User: What surface does this nanobody cover on its target, a DNA repair protein from Bacteroidota?

Target sequence: MDTQSKNIVSNKVAEIVLCYRPKVKLSQVPKITSSKEAYDVLLENWDKSKLQFVEQFKVMLLNRSNRVLGVVDVSTGGTSGTVADPKIIFAAAVKSNSSGMILVHNHPSGNRFPSNADNNLTERMVKLGKLMELPVLDHIIVTSESYYSYADEGGL

Starting nanobody sequence: EVQLVESGGGLVQAGGSLRLSCAASGRTFSTDTMGWFRQAPGKERTFVARIWLPTGLTYYADSVKGRFTISRDNAKNTVYLQMNSLKPEDTAIYYCAAVEILVDEPYYQYWGQGTQVTVSS

Computed backbone of the complex, before any changes:
């Protein structure tokens, strides 16, 4: 009952708890050390009804053993699906005790090649990841039949 | 400024192994990433493998995954590329590359002179 007047001072403050609650054993999650491995996991776990319909930005989070801790849905929709809030990405990465990340989004059109906006986001996230010690291992653009990897194409 | 020196290249038969070394020297506050790239005659330089030194995370080109292993020796400031099950298509000049954390550049700033690897059939 904290609807009393401002003259009542409480020493109670919010408790902030950092925890990650995985649902499977870590030994049972995929290990990702290449773009093809990442694409296979992403495609298998992507809502196929949206892959060719709407742009979605996601982040795959990895531990020190390159195992997938989770895939985070960062944003959905719009003509600029490459706009993603770094605060959301790093909050998820820190909360899951990640050691690295793979940036991901789909192009519903089937054009797997990056836009200027994709390039700008990638450069920004790489710089931030260096400072946070949460490296961006790759940025993968997914279509229903193919993918583009910044790492493979020399963009990382 | 970081200086990179590759070694360990040479001629090897298909199915064989080689271990490349890249020794980093010179003054730096910290090296963020080191990696290996290769360039076959008449082709563009392509990614092979990299390691993020603060975390130990590794990443490989699909064409070498399972055959090549990147590793480090922090005491010697050296990164290695163990190349197993070599194929003639692995023939290339192999370059070591590095990025520093505190330099405002997201991509590799330092490159070695390269070491030739030739895989005969």
């Amino acid at each position: 009952m904290d609807t009393q007047s401002k003259n009542i001072v409480s020493n109670k403050v919010a408790e902030i708890v950092l925890c990650y609650r995985p649902k499977v054993k870590l030994s049972q999650v995929p290990k990702i050390t290449s773009s093809k491995e990442a694409y296979d996991v992403l495609l298998e776990n992507w809502d196929k009804s949206k892959l060719q319909f709407v742009e979605q930005f996601k982040v795959m989070l990895l531990n020190r053993s390159n195992r997938v801790l989770g895939v985070v849905d960062v944003s959905t929709g719009g003509t600029s699906g490459t706009v993603a809030d770094p605060k959301i990405i790093f909050a998820a990465a820190v909360k899951s005790n990640s050691s690295g990340m793979i940036l991901v989004h789909n192009h519903p059109s089937g054009n797997r090649f990056p836009s200027n906006a994709d390039n700008n986001l990638t450069e920004r996230m790489v710089k931030l990841g260096k400072l946070m010690e949460l490296p961006v291992l790759d940025h993968i653009i997914v279509t229903s039949e193919s993918y583009y990897s910044y790492a493979d194409e020399g963009g990382l | 400024e970081v200086q990179l020196v590759e070694s360990g290249g040479g001629l090897v038969q298909a199915g064989g192994s080689l271990r490349l070394s890249c020794a980093a020297s010179g003054r730096t506050f910290s090296t963020d990433t080191m990696g290996w790239f290769r360039q076959a005659p008449g082709k563009e330089r392509t990614f092979v493998a990299r390691i993020w030194l603060p975390t130990g995370l590794t990443y490989y080109a699909d064409s070498v995954k399972g055959r090549f292993t990147i590793s480090r020796d922090n005491a010697k400031n050296t990164v290695y590329l163990q190349m197993n099950s070599l194929k003639p298509e692995d023939t290339a000049i192999y370059y070591c590359a590095a990025v520093e954390i505190l330099v405002d550049e997201p991509y590799y700033q330092y490159w070695g002179q390269g070491t030739q690897v030739t895989v005969s059939s």

Model: With each chain numbered sequentially, CDR2 lies across the target's Arg64, Asn66, Pro135, Leu137 and Asp138. Nearby framework residues meet the target's Thr33 to Glu37, while CDR3 reaches its helix bearing Lys127 and Lys130. All structures and binding outcomes here are computed predictions, with no experimental measurements behind them.

User: What do Arg50Asp, Thr58Val and Ile101Val do to the nanobody?

Model: Arg50 rests against the target's Leu156 and hydrogen-bonds to its backbone, Thr58 makes a backbone hydrogen bond to the target's Asn66, and Ile101 grazes its Lys130. The variant scores far below the starting design, which remains the incumbent, our best so far. No reliable pose emerges. Aspartate cannot donate arginine's hydrogen bond, which may matter, but the substitutions cannot be judged separately.

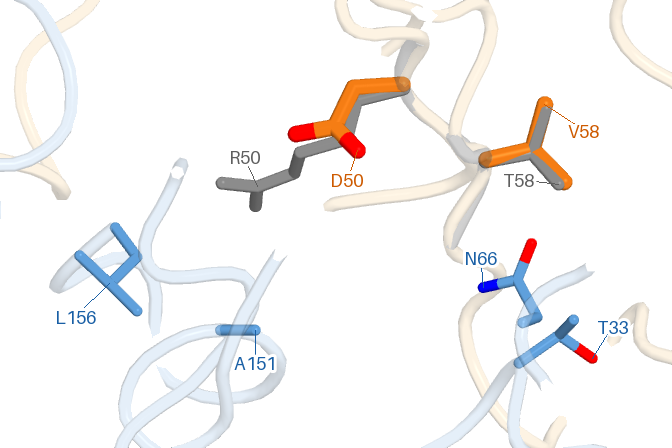
Arg50Asp and Thr58Val overlaid on the earlier pose near the target's Asn66 and Leu156, with old side chains gray, new ones orange and target residues blue. Each close-up shows one of several predicted models, with close polar atoms joined by dashes; the discussion ignores those that don't recur across predictions.

User: How about Trp52Tyr, Pro54Gly and Thr55Asn?

Model: Trp52 lies against the target's Pro135 and Leu137. Pro54 brushes its Arg64, while Thr55 makes a backbone hydrogen bond to that arginine and touches Pro135. This combination is much less likely to bind, by the model. Its placement is uncertain, though glycine in place of proline could loosen CDR2.

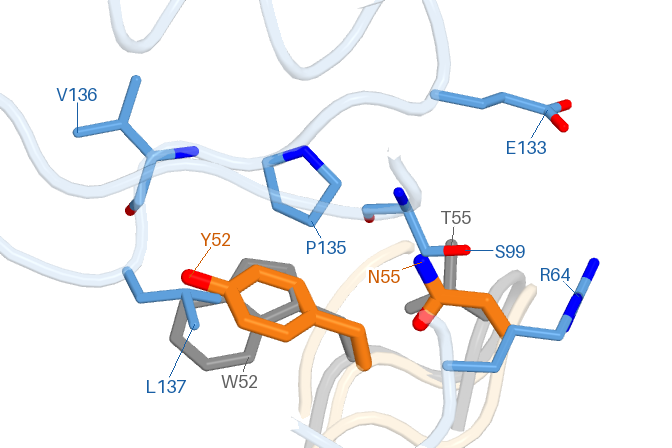
Thr55Asn and Trp52Tyr overlaid on the earlier pose near the target's Arg64, Ser99 and Pro135.

User: And Thr55Glu, Leu57Thr and Tyr107Phe?

Model: Thr55 sits by the target's Arg64 and Pro135, Leu57 nestles among its Arg64, Asn66, Ser99 and Leu137, and Tyr107 touches its Gly155. The result is expected to be a far weaker binder. There is no dependable pose to inspect, but threonine may be too short to fill leucine's place.

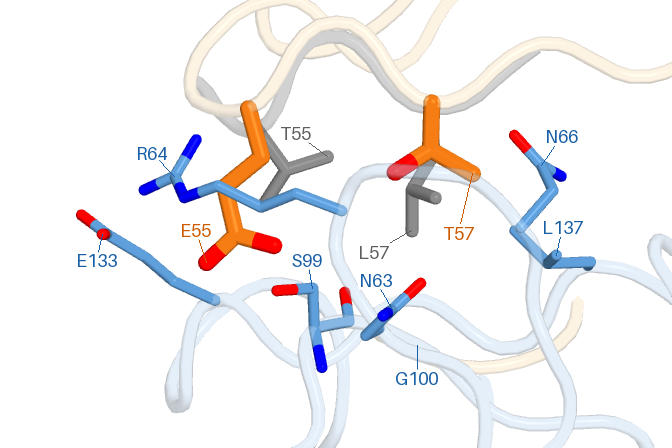
Leu57Thr and Thr55Glu overlaid on the earlier pose near the target's Arg64, Asn66 and Leu137.

User: What happens with Trp52Tyr, Val99Lys and Tyr107Trp?

Model: Trp52 covers the target's Pro135 and Leu137, Val99 only skims its Lys130, and Tyr107 meets its Gly155. This round scores below the incumbent. The model cannot place the variant confidently; repulsion between the new lysine and the target's Lys130 is one possible cause.

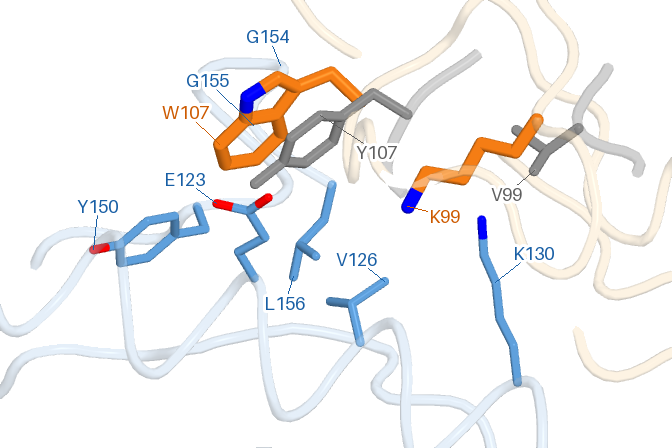
Tyr107Trp and Val99Lys with the target's Val126, Lys130 and Gly155.

User: What about Asp32Leu, Tyr59Thr and Tyr108Val?

Model: Asp32 leans on the target's Lys130, and Tyr108 scarcely reaches its Leu156. Tyr59 packs against the target's Thr33, Ser34, Leu137, Asp138 and Ala151, hydrogen-bonding to Asp138 and the Ser35 backbone. By the model, binding becomes far less likely. No trustworthy pose results. Shrinking such a well-connected tyrosine is a plausible cause, though it is not isolated here.

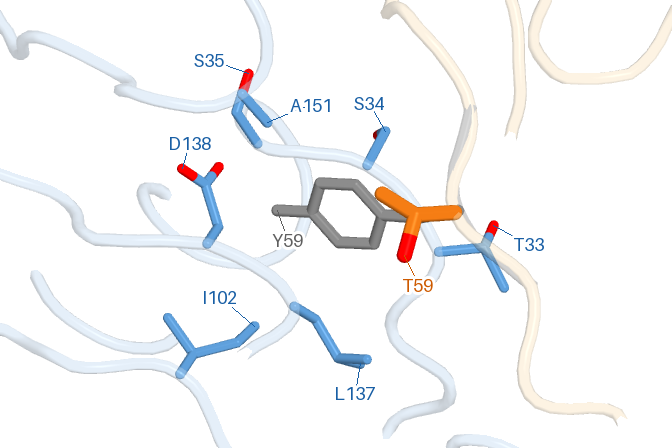
Tyr59Thr overlaid on the earlier pose near the target's Ser35, Leu137 and Asp138.

User: Suppose we combine Arg50Glu, Leu57Met and Tyr59Asn?

Model: Arg50 holds the target's Leu156, Leu57 sits by its Arg64 and Asn66, and Tyr59 bridges its Ser35 and Asp138. A much weaker binder is expected. The pose is unresolved, and either reversing the charge at 50 or removing the ring at 59 could be responsible.

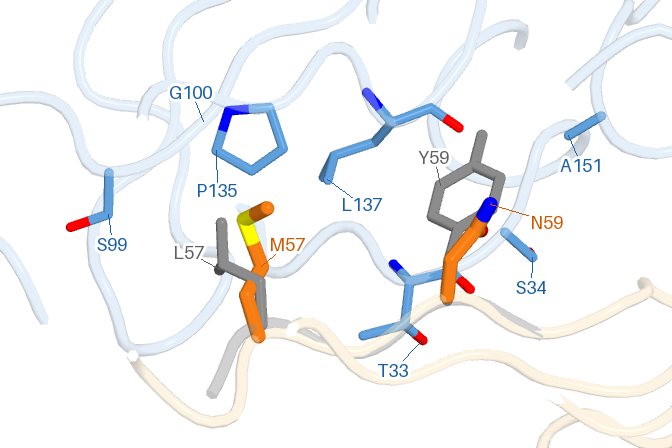
Tyr59Asn and Leu57Met overlaid on the earlier pose near the target's Thr33, Ser99 and Leu137.

User: How do Asp32Phe, Thr58Ile and Asp104Ser fare?

Model: Asp32 touches the target's Lys130, Thr58 bonds through its backbone to the target's Asn66, and Asp104 forms a salt bridge with its Lys127. Together they score well below the incumbent, by a large margin. Without a credible pose, I can only suggest that removing acidic groups beside these lysines is costly.

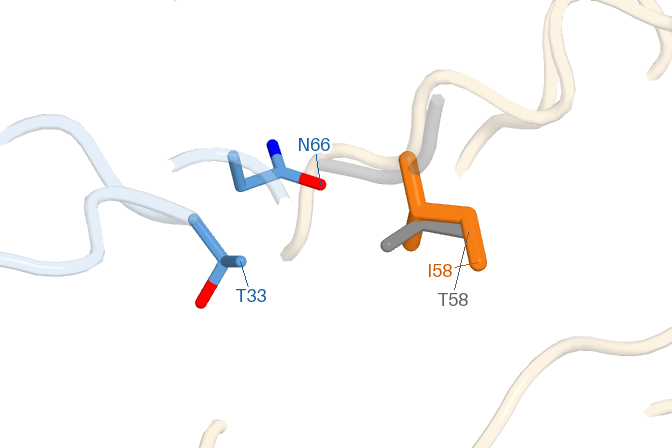
Thr58Ile overlaid on the earlier pose near the target's Thr33 and Asn66.

User: What does Val103Ser do alone?

Model: Val103, in CDR3, makes a backbone hydrogen bond to the target's Lys130. The variant is expected to be a stronger binder and becomes the incumbent. Ser103 has no lasting target contact, but the nanobody's Phe47 now meets the target's Ala151. Meanwhile, Leu57 leaves the target's Leu137, Asp104 loses its salt bridge, and Glu105 loses its backbone bond to the target's Lys130. These contacts do not explain the gain; serine may simply suit an exposed loop position.

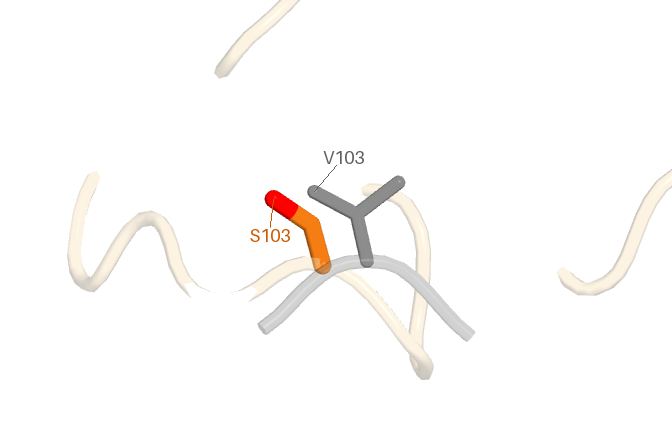
Val103Ser, with no target residue near enough to draw.

User: And Glu100Asp?

Model: In the new incumbent, Glu100 only grazes the target's Lys130. The variant scores about level, so glutamate stays. Aspartate touches that lysine just as lightly, suggesting that side-chain length matters little here.

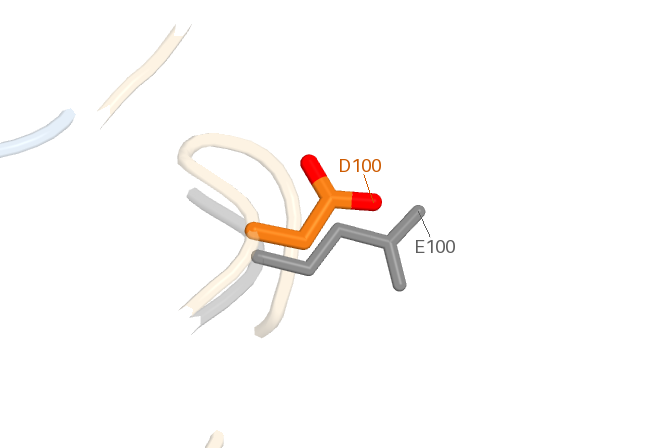
Glu100Asp, with no target residue within drawing range.

User: What comes of Arg50Lys, Thr55Ile and Tyr59Trp?

Model: Arg50 engages the target's Leu156, and Thr55 bonds through its backbone to the target's Arg64. Tyr59 keeps its earlier partners and now also touches the target's Ile102. The model rates this variant far less likely to bind. Lys50 bonds to the target's Leu137 backbone instead, and Ile55 packs against its Arg64 and Ser99 without the hydrogen bond. Trp59 still bonds to the target's Asp138 but loses Leu137 and the Ser35 bond. Those lost polar contacts may outweigh the added packing.

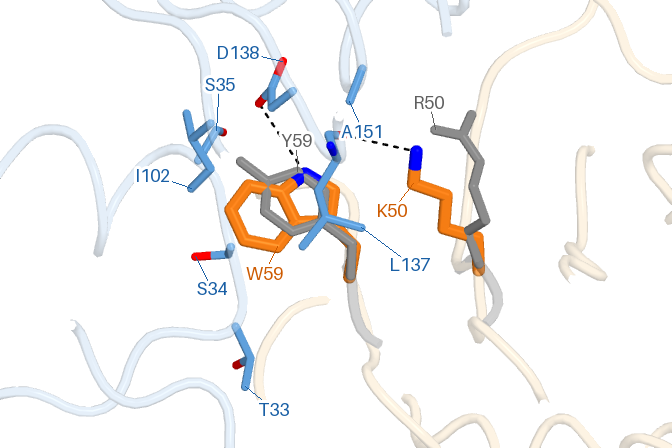
Tyr59Trp and Arg50Lys with the target's Ser35, Leu137 and Asp138.

User: What about Trp52Tyr, Thr55Asn and Val99Asp?

Model: Trp52 rests on the target's Pro135 and Leu137, Thr55 has its backbone bond to the target's Arg64, and Val99 hardly touches its Lys130. This set scores above the incumbent and replaces it. Tyr52 lies against the target's Glu133 and Pro135, Asn55 hydrogen-bonds to its Ser99 backbone, and Asp99 forms a salt bridge with its Lys130. Arg50 gains a bond to the target's Leu137 backbone while no longer packing on Leu156. Leu57 trades the target's Ser99 for Leu137, and Tyr107 reaches its Val126.

The new polar pairings probably help, though none is isolated. Since Tyr52 and Asn55 also appear in round two, suspicion there shifts toward Pro54Gly, although the surrounding sequence differs.

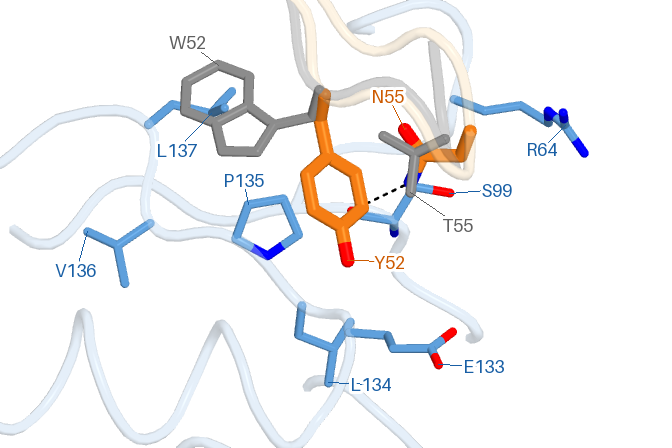
Trp52Tyr and Thr55Asn with the target's Ser99, Glu133 and Pro135.

User: How does Tyr59Met do by itself?

Model: Tyr59 spans the target's Thr33, Ser34, Ile102, Leu137 and Ala151, with hydrogen bonds to Ser35 and Asp138. The variant is expected to be a much weaker binder. Methionine keeps only the target's Thr33, Ser34 and Leu137 and loses the hydrogen bonds, although the nanobody's Leu57 regains the target's Ser99. This site apparently needs tyrosine's shape and polar tip, beyond mere hydrophobic bulk.

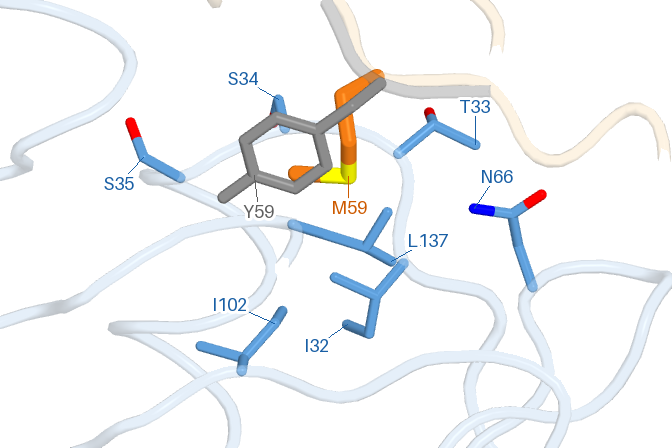
Tyr59Met with the target's Thr33, Ser34, Ile102 and Leu137.

User: And Tyr52Trp, Tyr59Arg and Ile101Phe?

Model: Tyr52 touches the target's Glu133 and Pro135, Tyr59 links its Ser35 and Asp138, and Ile101 brushes its Lys130. The combination scores far below the incumbent. No convincing pose appears. Arginine might seem a match for the target's Asp138, but losing the tyrosine is the likeliest problem, given the methionine result.

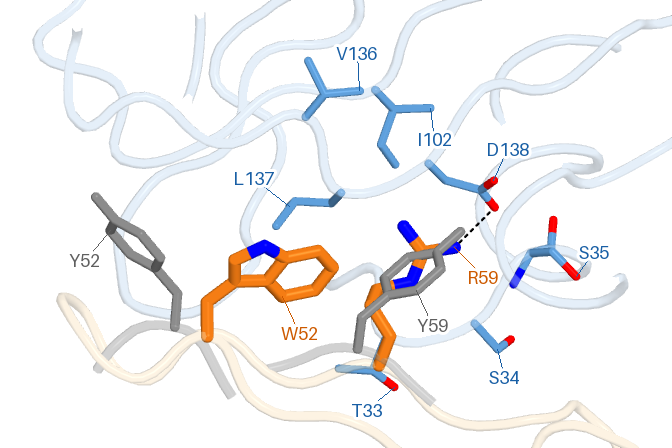
Tyr59Arg and Tyr52Trp with the target's Ser35, Leu137 and Asp138.

User: What do Thr31Val, Leu57Met and Asp99Gln bring?

Model: Thr31 has no persistent target contact, Leu57 touches the target's Arg64, Asn66 and Leu137, and Asp99 pairs with its Lys130. This variant is more likely to bind, by the model, and takes over as incumbent. Val31 also stays clear of the target. Met57 gives up Leu137 but adds the target's Leu62, Ser99 and Gly100. Gln99 packs against and hydrogen-bonds to the target's Lys130, which also gains a salt bridge from the nanobody's Asp32 and a hydrogen bond from the nanobody's Thr33.

Glu100 loses a backbone bond to that lysine, while Tyr59 and Lys65 lose packing on the target's Ile102 and Ser34, respectively. Methionine's reach and the regrouping around the lysine may both help, so the losses in round six more plausibly come from methionine's companions.

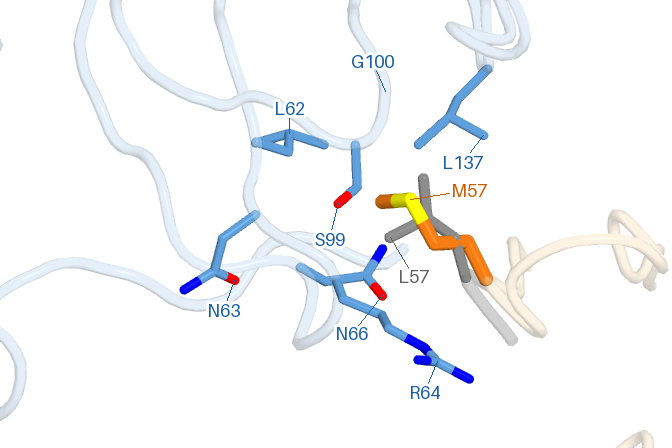
Leu57Met with the target's Leu62, Arg64, Asn66, Ser99 and Gly100.

User: What about Tyr108Leu?

Model: Tyr108 makes only glancing contact with the target's Leu156. A weaker binder is expected, so tyrosine stays. Leucine's contact is equally faint, and Lys65 gains packing on the target's Glu37. However, the nanobody's Thr33 loses its bond to the target's Lys130, Gln99 stops packing there, and Tyr107 leaves the target's Leu156. The ring may support neighboring loop residues.

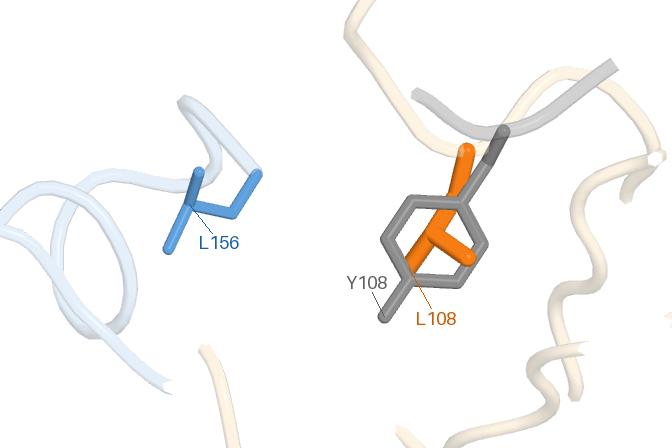
Tyr108Leu beside the target's Leu156.

User: And Arg50Thr?

Model: Arg50 now packs against the target's Leu137 and hydrogen-bonds to its backbone. With threonine, the model finds binding far less likely. No reliable pose remains, and the short side chain probably cannot reach that backbone.

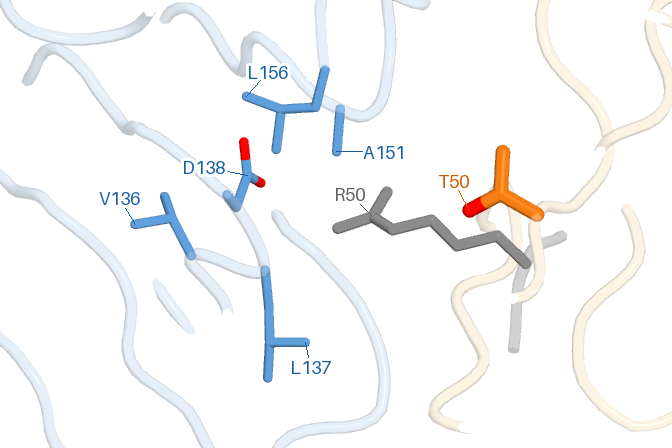
Arg50Thr with the target's Leu137, Asp138 and Leu156.

User: Which design is best overall, and what does this target want?

Model: The round fourteen design, which scores far above the start and has a confidently predicted interface. It carries Thr31Val, Trp52Tyr, Thr55Asn, Leu57Met, Val99Gln and Val103Ser.

Final sequence: EVQLVESGGGLVQAGGSLRLSCAASGRTFSVDTMGWFRQAPGKERTFVARIYLPNGMTYYADSVKGRFTISRDNAKNTVYLQMNSLKPEDTAIYYCAAQEILSDEPYYQYWGQGTQVTVSS

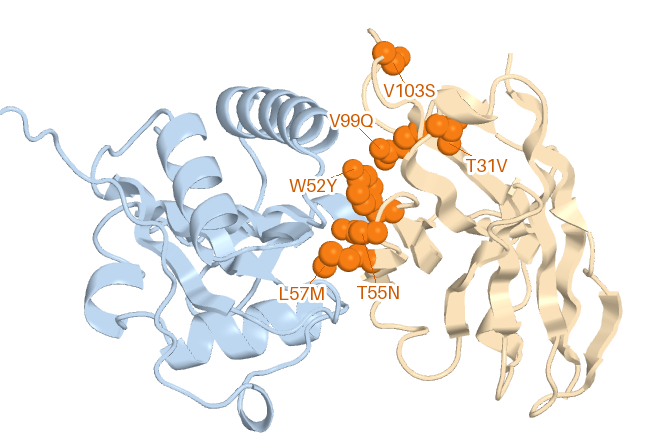
The whole final complex, target pale blue and nanobody pale orange, with side chains that differ from the start as orange spheres.

The predictions favor a CDR2 anchored by Tyr59, whose ring and hydroxyl fit between the target's Ser35 and Asp138, and Arg50, a long donor reaching its Leu137 backbone. Single substitutions support both. Evidence from combined changes favors an aromatic Tyr52 over the target's Pro135, a polar Asn55 by its Ser99, and a long, flexible Met57 reaching its Leu62.

Around the target's Lys130, they favor acidic or hydrogen-bonding partners: the nanobody's Asp32, Thr33 and Gln99. A small polar Ser103 and an aromatic Tyr108 seem to help indirectly. The framework's Tyr60, Asp62 and Lys65 hold the target's Thr33 to Glu37 stretch, though no round tests them.

The predictions argue against replacing Tyr59, shortening Arg50 or swapping Tyr108 for leucine. More tentatively, they discourage acids at 50, glycine at 54, and positive charge facing the target's Lys130.